# Editing a minibinder against a DUF488 protein

The target is a bacterial DUF488 domain-containing protein.

Target sequence: MKRTVYTIGSSTRSPKEFLQILKHYGVRCLIDVRRFPTSKIEHFRQERFKQILDAEGIKYIFLGTELGGYRKGGYETYMKKDDYLKGIDKLEKVAEGTASAIMCAERFPWRCHRRFISQTLKEKKWQVIHIIEKDKTWEGKVY

Starting minibinder: GLGFLRNMKEDMIEYLKQEPGATEADLAEFEARFNAFLQGVDPAAYFAGDPEVMAKLNEVFDLFEEIANK

This is the structural model for those sequences.
Amino acid sequence: MKRTVYTIGSSTRSPKEFLQILKHYGVRCLIDVRRFPTSKIEHFRQERFKQILDAEGIKYIFLGTELGGYRKGGYETYMKKDDYLKGIDKLEKVAEGTASAIMCAERFPWRCHRRFISQTLKEKKWQVIHIIEKDKTWEGKVY
Amino acid sequence: GLGFLRNMKEDMIEYLKQEPGATEADLAEFEARFNAFLQGVDPAAYFAGDPEVMAKLNEVFDLFEEIANK
Repeated sequence: MKRTVYTIGSSTRSPKEFLQILKHYGVRCLIDVRRFPTSKIEHFRQERFKQILDAEGIKYIFLGTELGGYRKGGYETYMKKDDYLKGIDKLEKVAEGTASAIMCAERFPWRCHRRFISQTLKEKKWQVIHIIEKDKTWEGKVY
Repeated sequence: GLGFLRNMKEDMIEYLKQEPGATEADLAEFEARFNAFLQGVDPAAYFAGDPEVMAKLNEVFDLFEEIANK
């Protein structure tokens, strides 16, 4: 049985658009990996975002402490640290039990630190599906 | 090594090939810009998160998004 995790970027999406995309892919848990879970867009600020997700029955979990970007010495160096590995373990346990998407701000994964999280998950034999639009996904090769 | 970046470059090119607005010239320009970044980058500075290196990489990402949004 293939284990699947989605990724998604908040981008500039409205609450209605973002929820429609999550529901389209059957996502029941959103895993926020933003180092600082804030935004110029109010409905993506952590507290309001959690309220919106809760109202739609989608679980919110914050893993930005373990998996967030903005790491001194660069994210790739941080990926070797115990805190990162513990964050990956927590992510895996959540995603194995519930259809989940990891989330940061960028629309595309390559500019966002979620590209590195995605590589770790692929190495651990997860299928990682990047949600770009409601009807567009991307699944990179395993190297 | 910089293998992850090279893999990422190939992944991004394959994505752009599927975009209806991306021309062969767009793809060639993107690949050339990414290759120039790779040829000019000090790997130690990249892994340290050097701001000048990250700014140059962001220019490559900006070009990607221009093409992807056509």

All structures and binding outcomes here are computed predictions, not experimental measurements.

## The face around target W110 and E76

The first variant, M8L+A48V, is disfavored by the calculation relative to the starting design, our initial reference. In binder helix 1, M8 lies against target W110 and R115, while the shorter leucine reaches only W110. V48 in helix 3 makes no lasting contact. Binder D11 also trades its hydrogen bonds to target W110 and W138 for one to Y143, which may contribute to the setback.

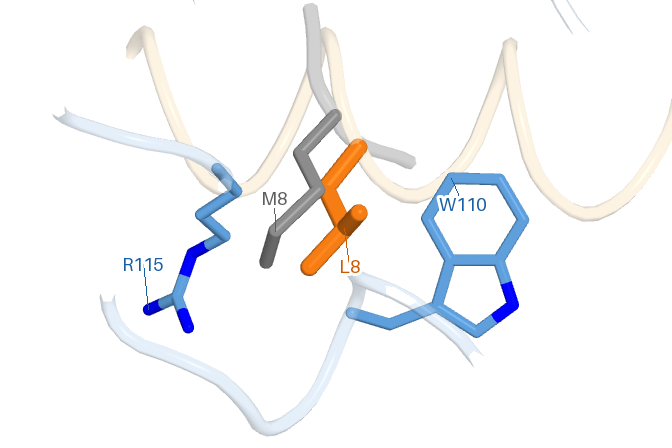
M8L beside target W110 and R115, with the old side chain in gray, the new one in orange and target residues in blue. The close-ups each come from a single predicted structure, whose polar contacts are dashed; the text follows the consensus of the predictions, so the two can differ.

D11M+N58Y is strongly disfavored. In the reference, binder D11 hydrogen-bonds to target W110 and W138, a role methionine is poorly suited to fill. N58 in helix 4 only grazes target R111. The variant cannot be placed reliably on the target, so neither edit can be singled out.

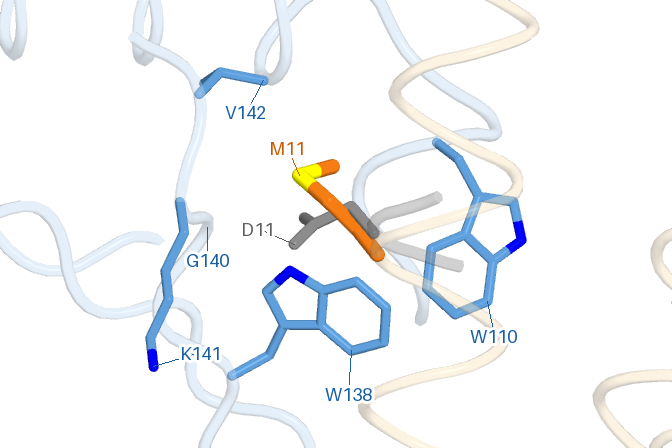
D11M with target W110, W138 and G140 through V142.

The calculation also weighs heavily against Y46R+N58Y. Binder Y46 in helix 3 rests against target E76 and hydrogen-bonds to it. Arginine could in principle pair with that acid, but no dependable complex emerges. N58Y, shared with the previous variant, is a possible cause.

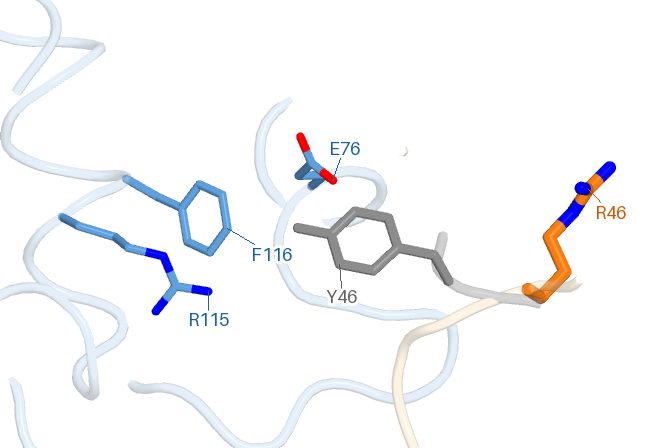
Y46R near target E76, R115 and F116.

M12F+F47Y is disfavored by a wide margin. Binder M12 originally contacts target W110, and binder F47 contacts target E76. A rigid ring may fit poorly where flexible methionine sat, but the new geometry is too uncertain to separate that from the added hydroxyl at position 47.

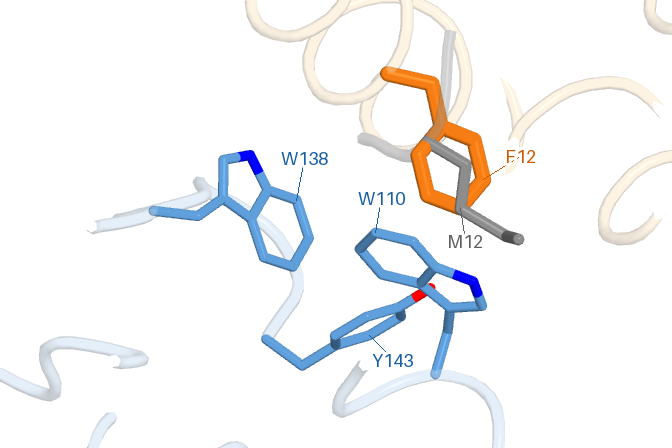
M12F with target W110, W138 and Y143.

## The surface around target F108

With F47Y+F64K, the design is strongly disfavored and has no trustworthy placement. Binder F64 in helix 4 normally covers target F108 and W110. Lysine plausibly costs that aromatic packing and brings a charge onto a nonpolar surface, although F47Y may also contribute.

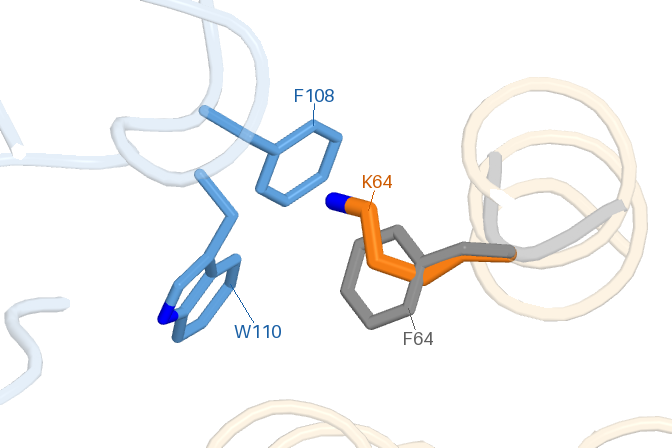
F64K beside target F108 and W110, with the variant overlaid on the reference pose.

Q18N+F64Y is likewise heavily disfavored. Binder Q18 only brushes target K136 and W138, so suspicion falls more on position 64, where even an added hydroxyl might be hard to bury. With the complex unresolved, that remains an inference.

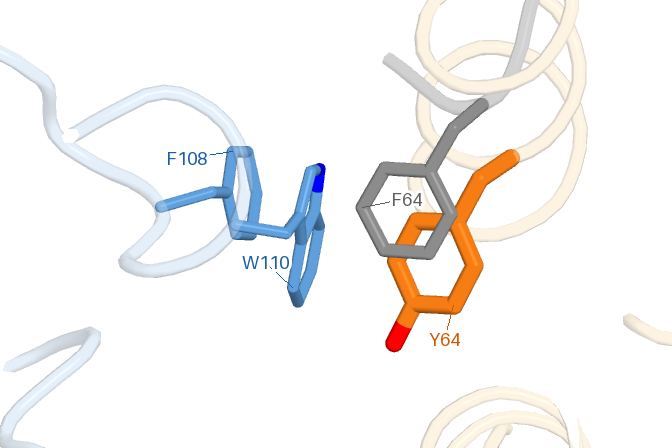
F64Y next to target F108 and W110.

The calculation strongly disfavors Y15T+E65Y and settles on no clear arrangement. Binder Y15 spans target F108, W110, K136 and W138, a surface threonine is probably too small to cover. Binder E65 lies close to the like-charged target E106, but also touches target F108 and forms a salt bridge with R111, which tyrosine cannot reproduce.

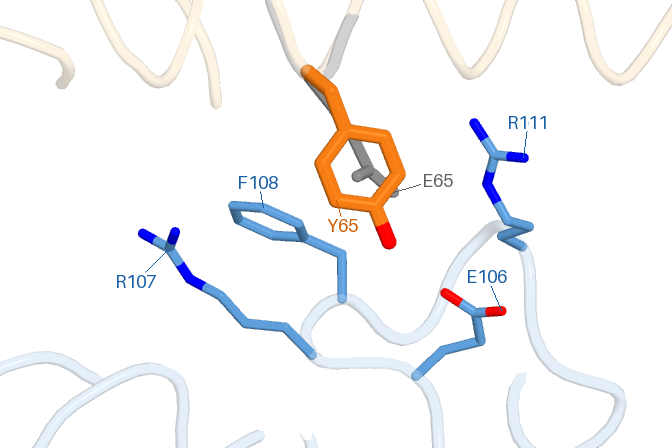
E65Y overlaid on the reference pose, among target E106, R107, F108 and R111.

E19P+F64E is sharply disfavored, and its binding mode is uncertain. Proline removes the binder loop's acid that pairs with target K136, while glutamate replaces the ring facing target F108 and W110. Every replacement of binder F64 has added polarity and fared badly, though always alongside another edit.

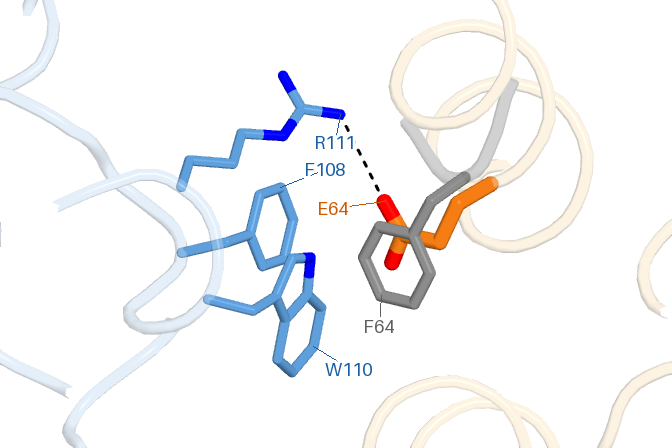
F64E with target F108, W110 and R111.

## The binder's ends and the loop after helix 1

F4M+N69D is favored by the calculation and becomes the reference. At the start of helix 1, M4 keeps phenylalanine's contacts with target F116 and Q119, while exchanging R115 for E76. At the end of helix 4, D69 turns a hydrogen bond with target R107 into a salt bridge. Either the flexible packing or the charge pairing could account for the gain.

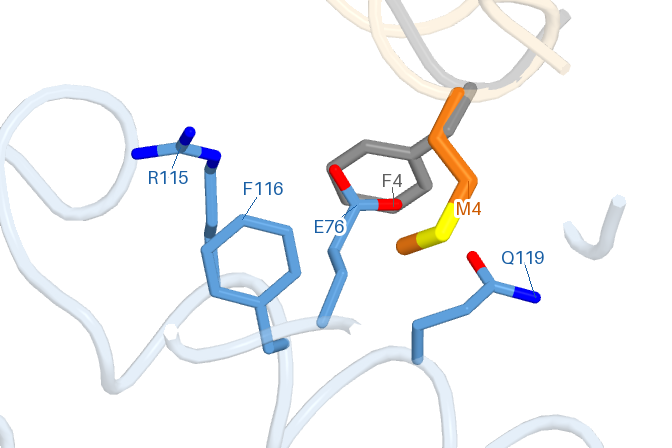
F4M among target E76, R115, F116 and Q119.

N7V+E19A comes out about level, so the reference stands. Binder V7 still touches target Y143 but lacks the backbone hydrogen bond seen with asparagine, and A19 gives up the salt bridge to target K136. Neither polar contact appears essential.

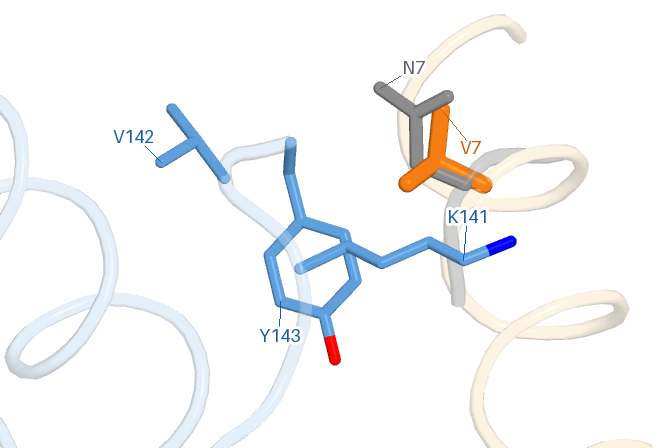
N7V beside target K141, V142 and Y143.

The calculation is largely indifferent to E19Q+A48K, which is not kept. Binder Q19 holds target K136 through a hydrogen bond in place of the salt bridge, again suggesting that the charge is optional. K48 merely skims target G73, and new contacts between binder D11 and target Y143 bring no net benefit.

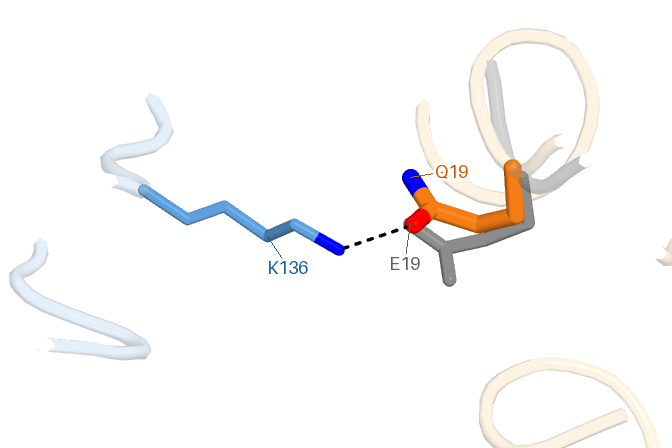
E19Q with target K136.

## Around target Y143, R111 and W138

N7F+F61S is favored, and both edits join the reference. Binder F7 lies against target Y143, offering an aromatic partner but losing the backbone hydrogen bond. In helix 4, the small S61 lets go of target W110 while still touching R111, and binder N58 gains a hydrogen bond to that arginine. The benefit might come from the ring contact, the more polar setting for target R111, or both.

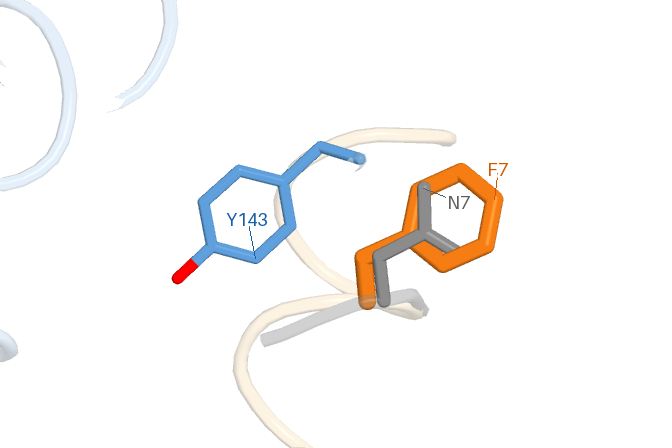
N7F next to target Y143.

A48Q+N58D makes little difference and is set aside. Binder position 48 has no persistent contact before or after. D58 keeps the backbone hydrogen bond with target R111 and converts the other hydrogen bond to a salt bridge. Binder D62 and E65 already pair with that arginine, so another acid may add little.

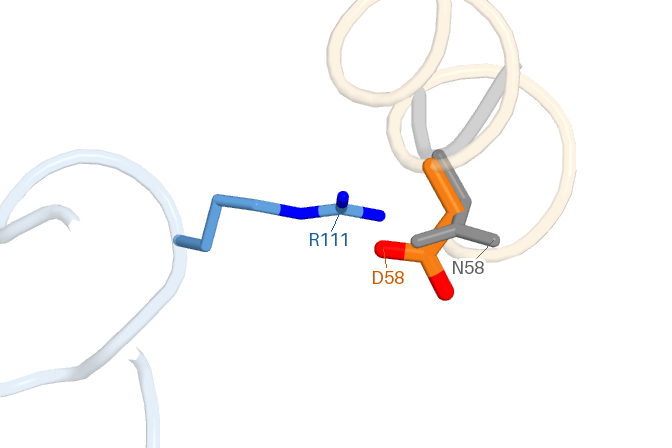
N58D beside target R111.

E19Q+A48Q is neither favored nor disfavored, leaving the reference unchanged. Binder Q19 again swaps the salt bridge with target K136 for a hydrogen bond, and Q48 finds no regular partner on the target.

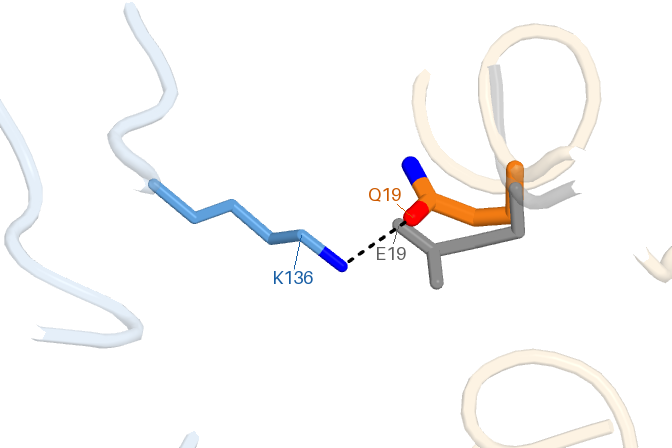
E19Q near target K136.

Q18L+A48Q is strongly disfavored by the calculation. Binder L18 sits more fully against target W138, and Q48 brushes target G73 and G74. Binder G1 gains a backbone hydrogen bond to target E76 and binder E14 a salt bridge to target K141, while binder N58 loses a hydrogen bond to target R111. Since A48Q was tolerated in other pairings, Q18L is the likelier cause, but the contacts do not readily explain so large a drop.

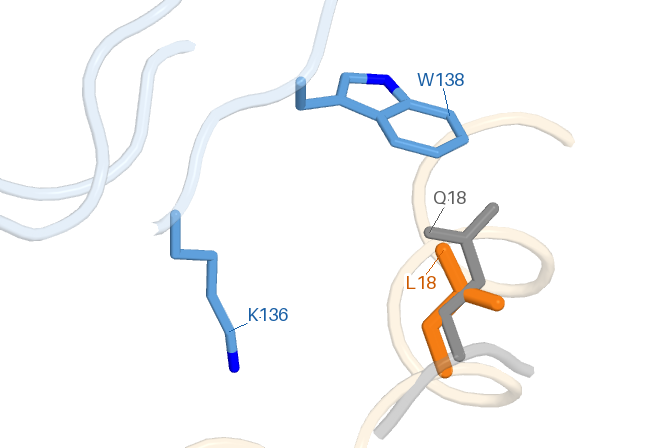
Q18L with target K136 and W138.

The calculation disfavors F7N+D69F. The restored binder N7 still touches target Y143, while F69 abandons the salt bridge with target R107 and, along with binder A68, leans on target F108. Binder D11 loses its hydrogen bonds to target W110 and W138, and its packing shifts from W138 to Y143. The added nonpolar contact apparently fails to offset these losses.

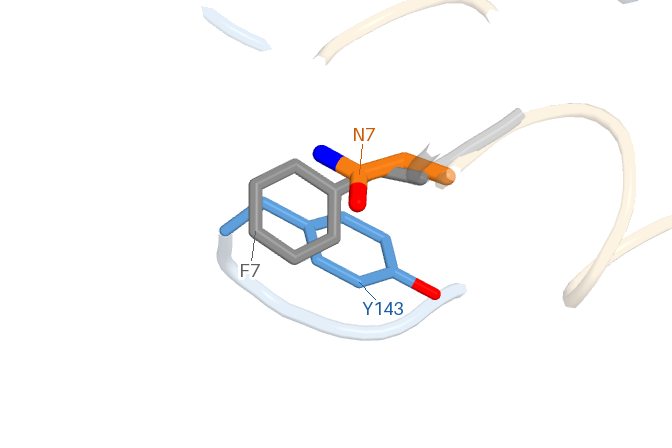
F7N beside target Y143.

M12L+D62E is heavily disfavored, with no credible placement on the target. In the reference, binder M12 meets target W110 and binder D62 forms a salt bridge with target R111. Both edits preserve chemical character, so side-chain shape or length probably matters at one or both sites.

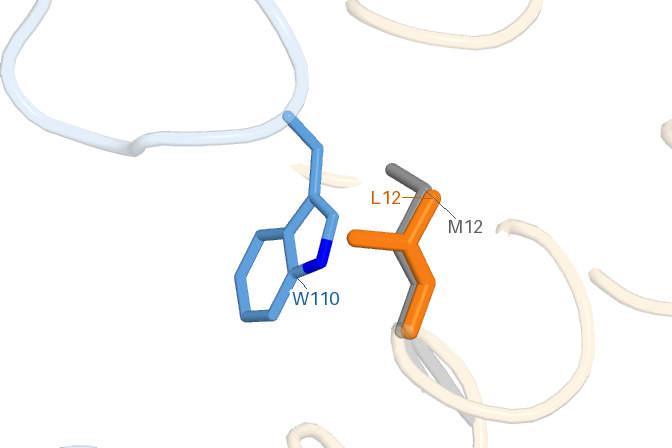
M12L near target W110, with the variant overlaid on the reference pose.

Y15D+D62E is also disfavored by a large margin, and its complex is poorly defined. Aspartate replaces the broad binder ring that lies across target F108, W110 and W138 with a small, charged group. That is a plausible cause, but the longer acid at position 62 could share responsibility.

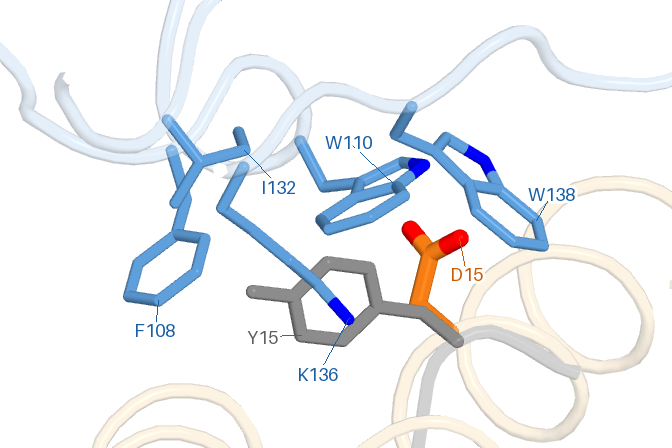
Y15D overlaid on the reference pose, with target F108, W110, I132, K136 and W138.

E14K+N58D is disfavored. Binder K14 stays against target W138 and adds a hydrogen bond to Y143, while D58 forms a salt bridge with target R111 but loses the backbone hydrogen bond. Binder D11 loses its hydrogen bonds to target W110 and W138, along with its packing against W138. N58D was tolerated earlier, which points tentatively to E14K disturbing its neighbor D11.

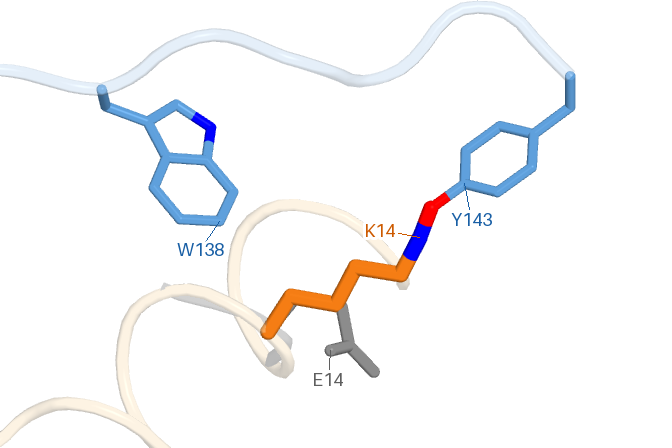
E14K with target W138 and Y143.

## The whole interface

The best design overall carries F4M+N7F+F61S+N69D. The calculation favors it over the start, and its interface is predicted with confidence.

Final sequence: GLGMLRFMKEDMIEYLKQEPGATEADLAEFEARFNAFLQGVDPAAYFAGDPEVMAKLNEVSDLFEEIADK

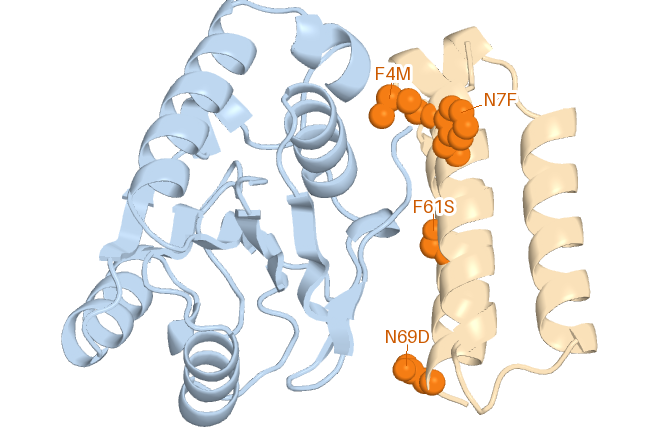
The final complex, with the target in pale blue, the binder in pale orange and side chains that differ from the start as orange spheres.

The predictions favor a binder that covers target F108, W110 and W138 with well-fitting side chains from helices 1 and 4: methionines at 8 and 12, tyrosine at 15 and phenylalanine at 64. They also favor binder D11 hydrogen-bonding to target W110 and W138, since variants seen to lose those bonds are disfavored. Because edits came in pairs, these preferences for individual positions are inferences.

Around that core, the favored design meets target R111 with binder N58, S61, D62 and E65, and target R107 with an acid at 69. It places a flexible M4 against target F116 and an aromatic F7 against target Y143. Binder positions 19 and 48 accept some variation without evident gain.

The predictions argue against polar replacements for binder F64, small residues at 15 and anything that pulls D11 from its partners. Leucine at 18, tyrosine at 58 and even conservative swaps at 8, 12 and 62 also deserve caution.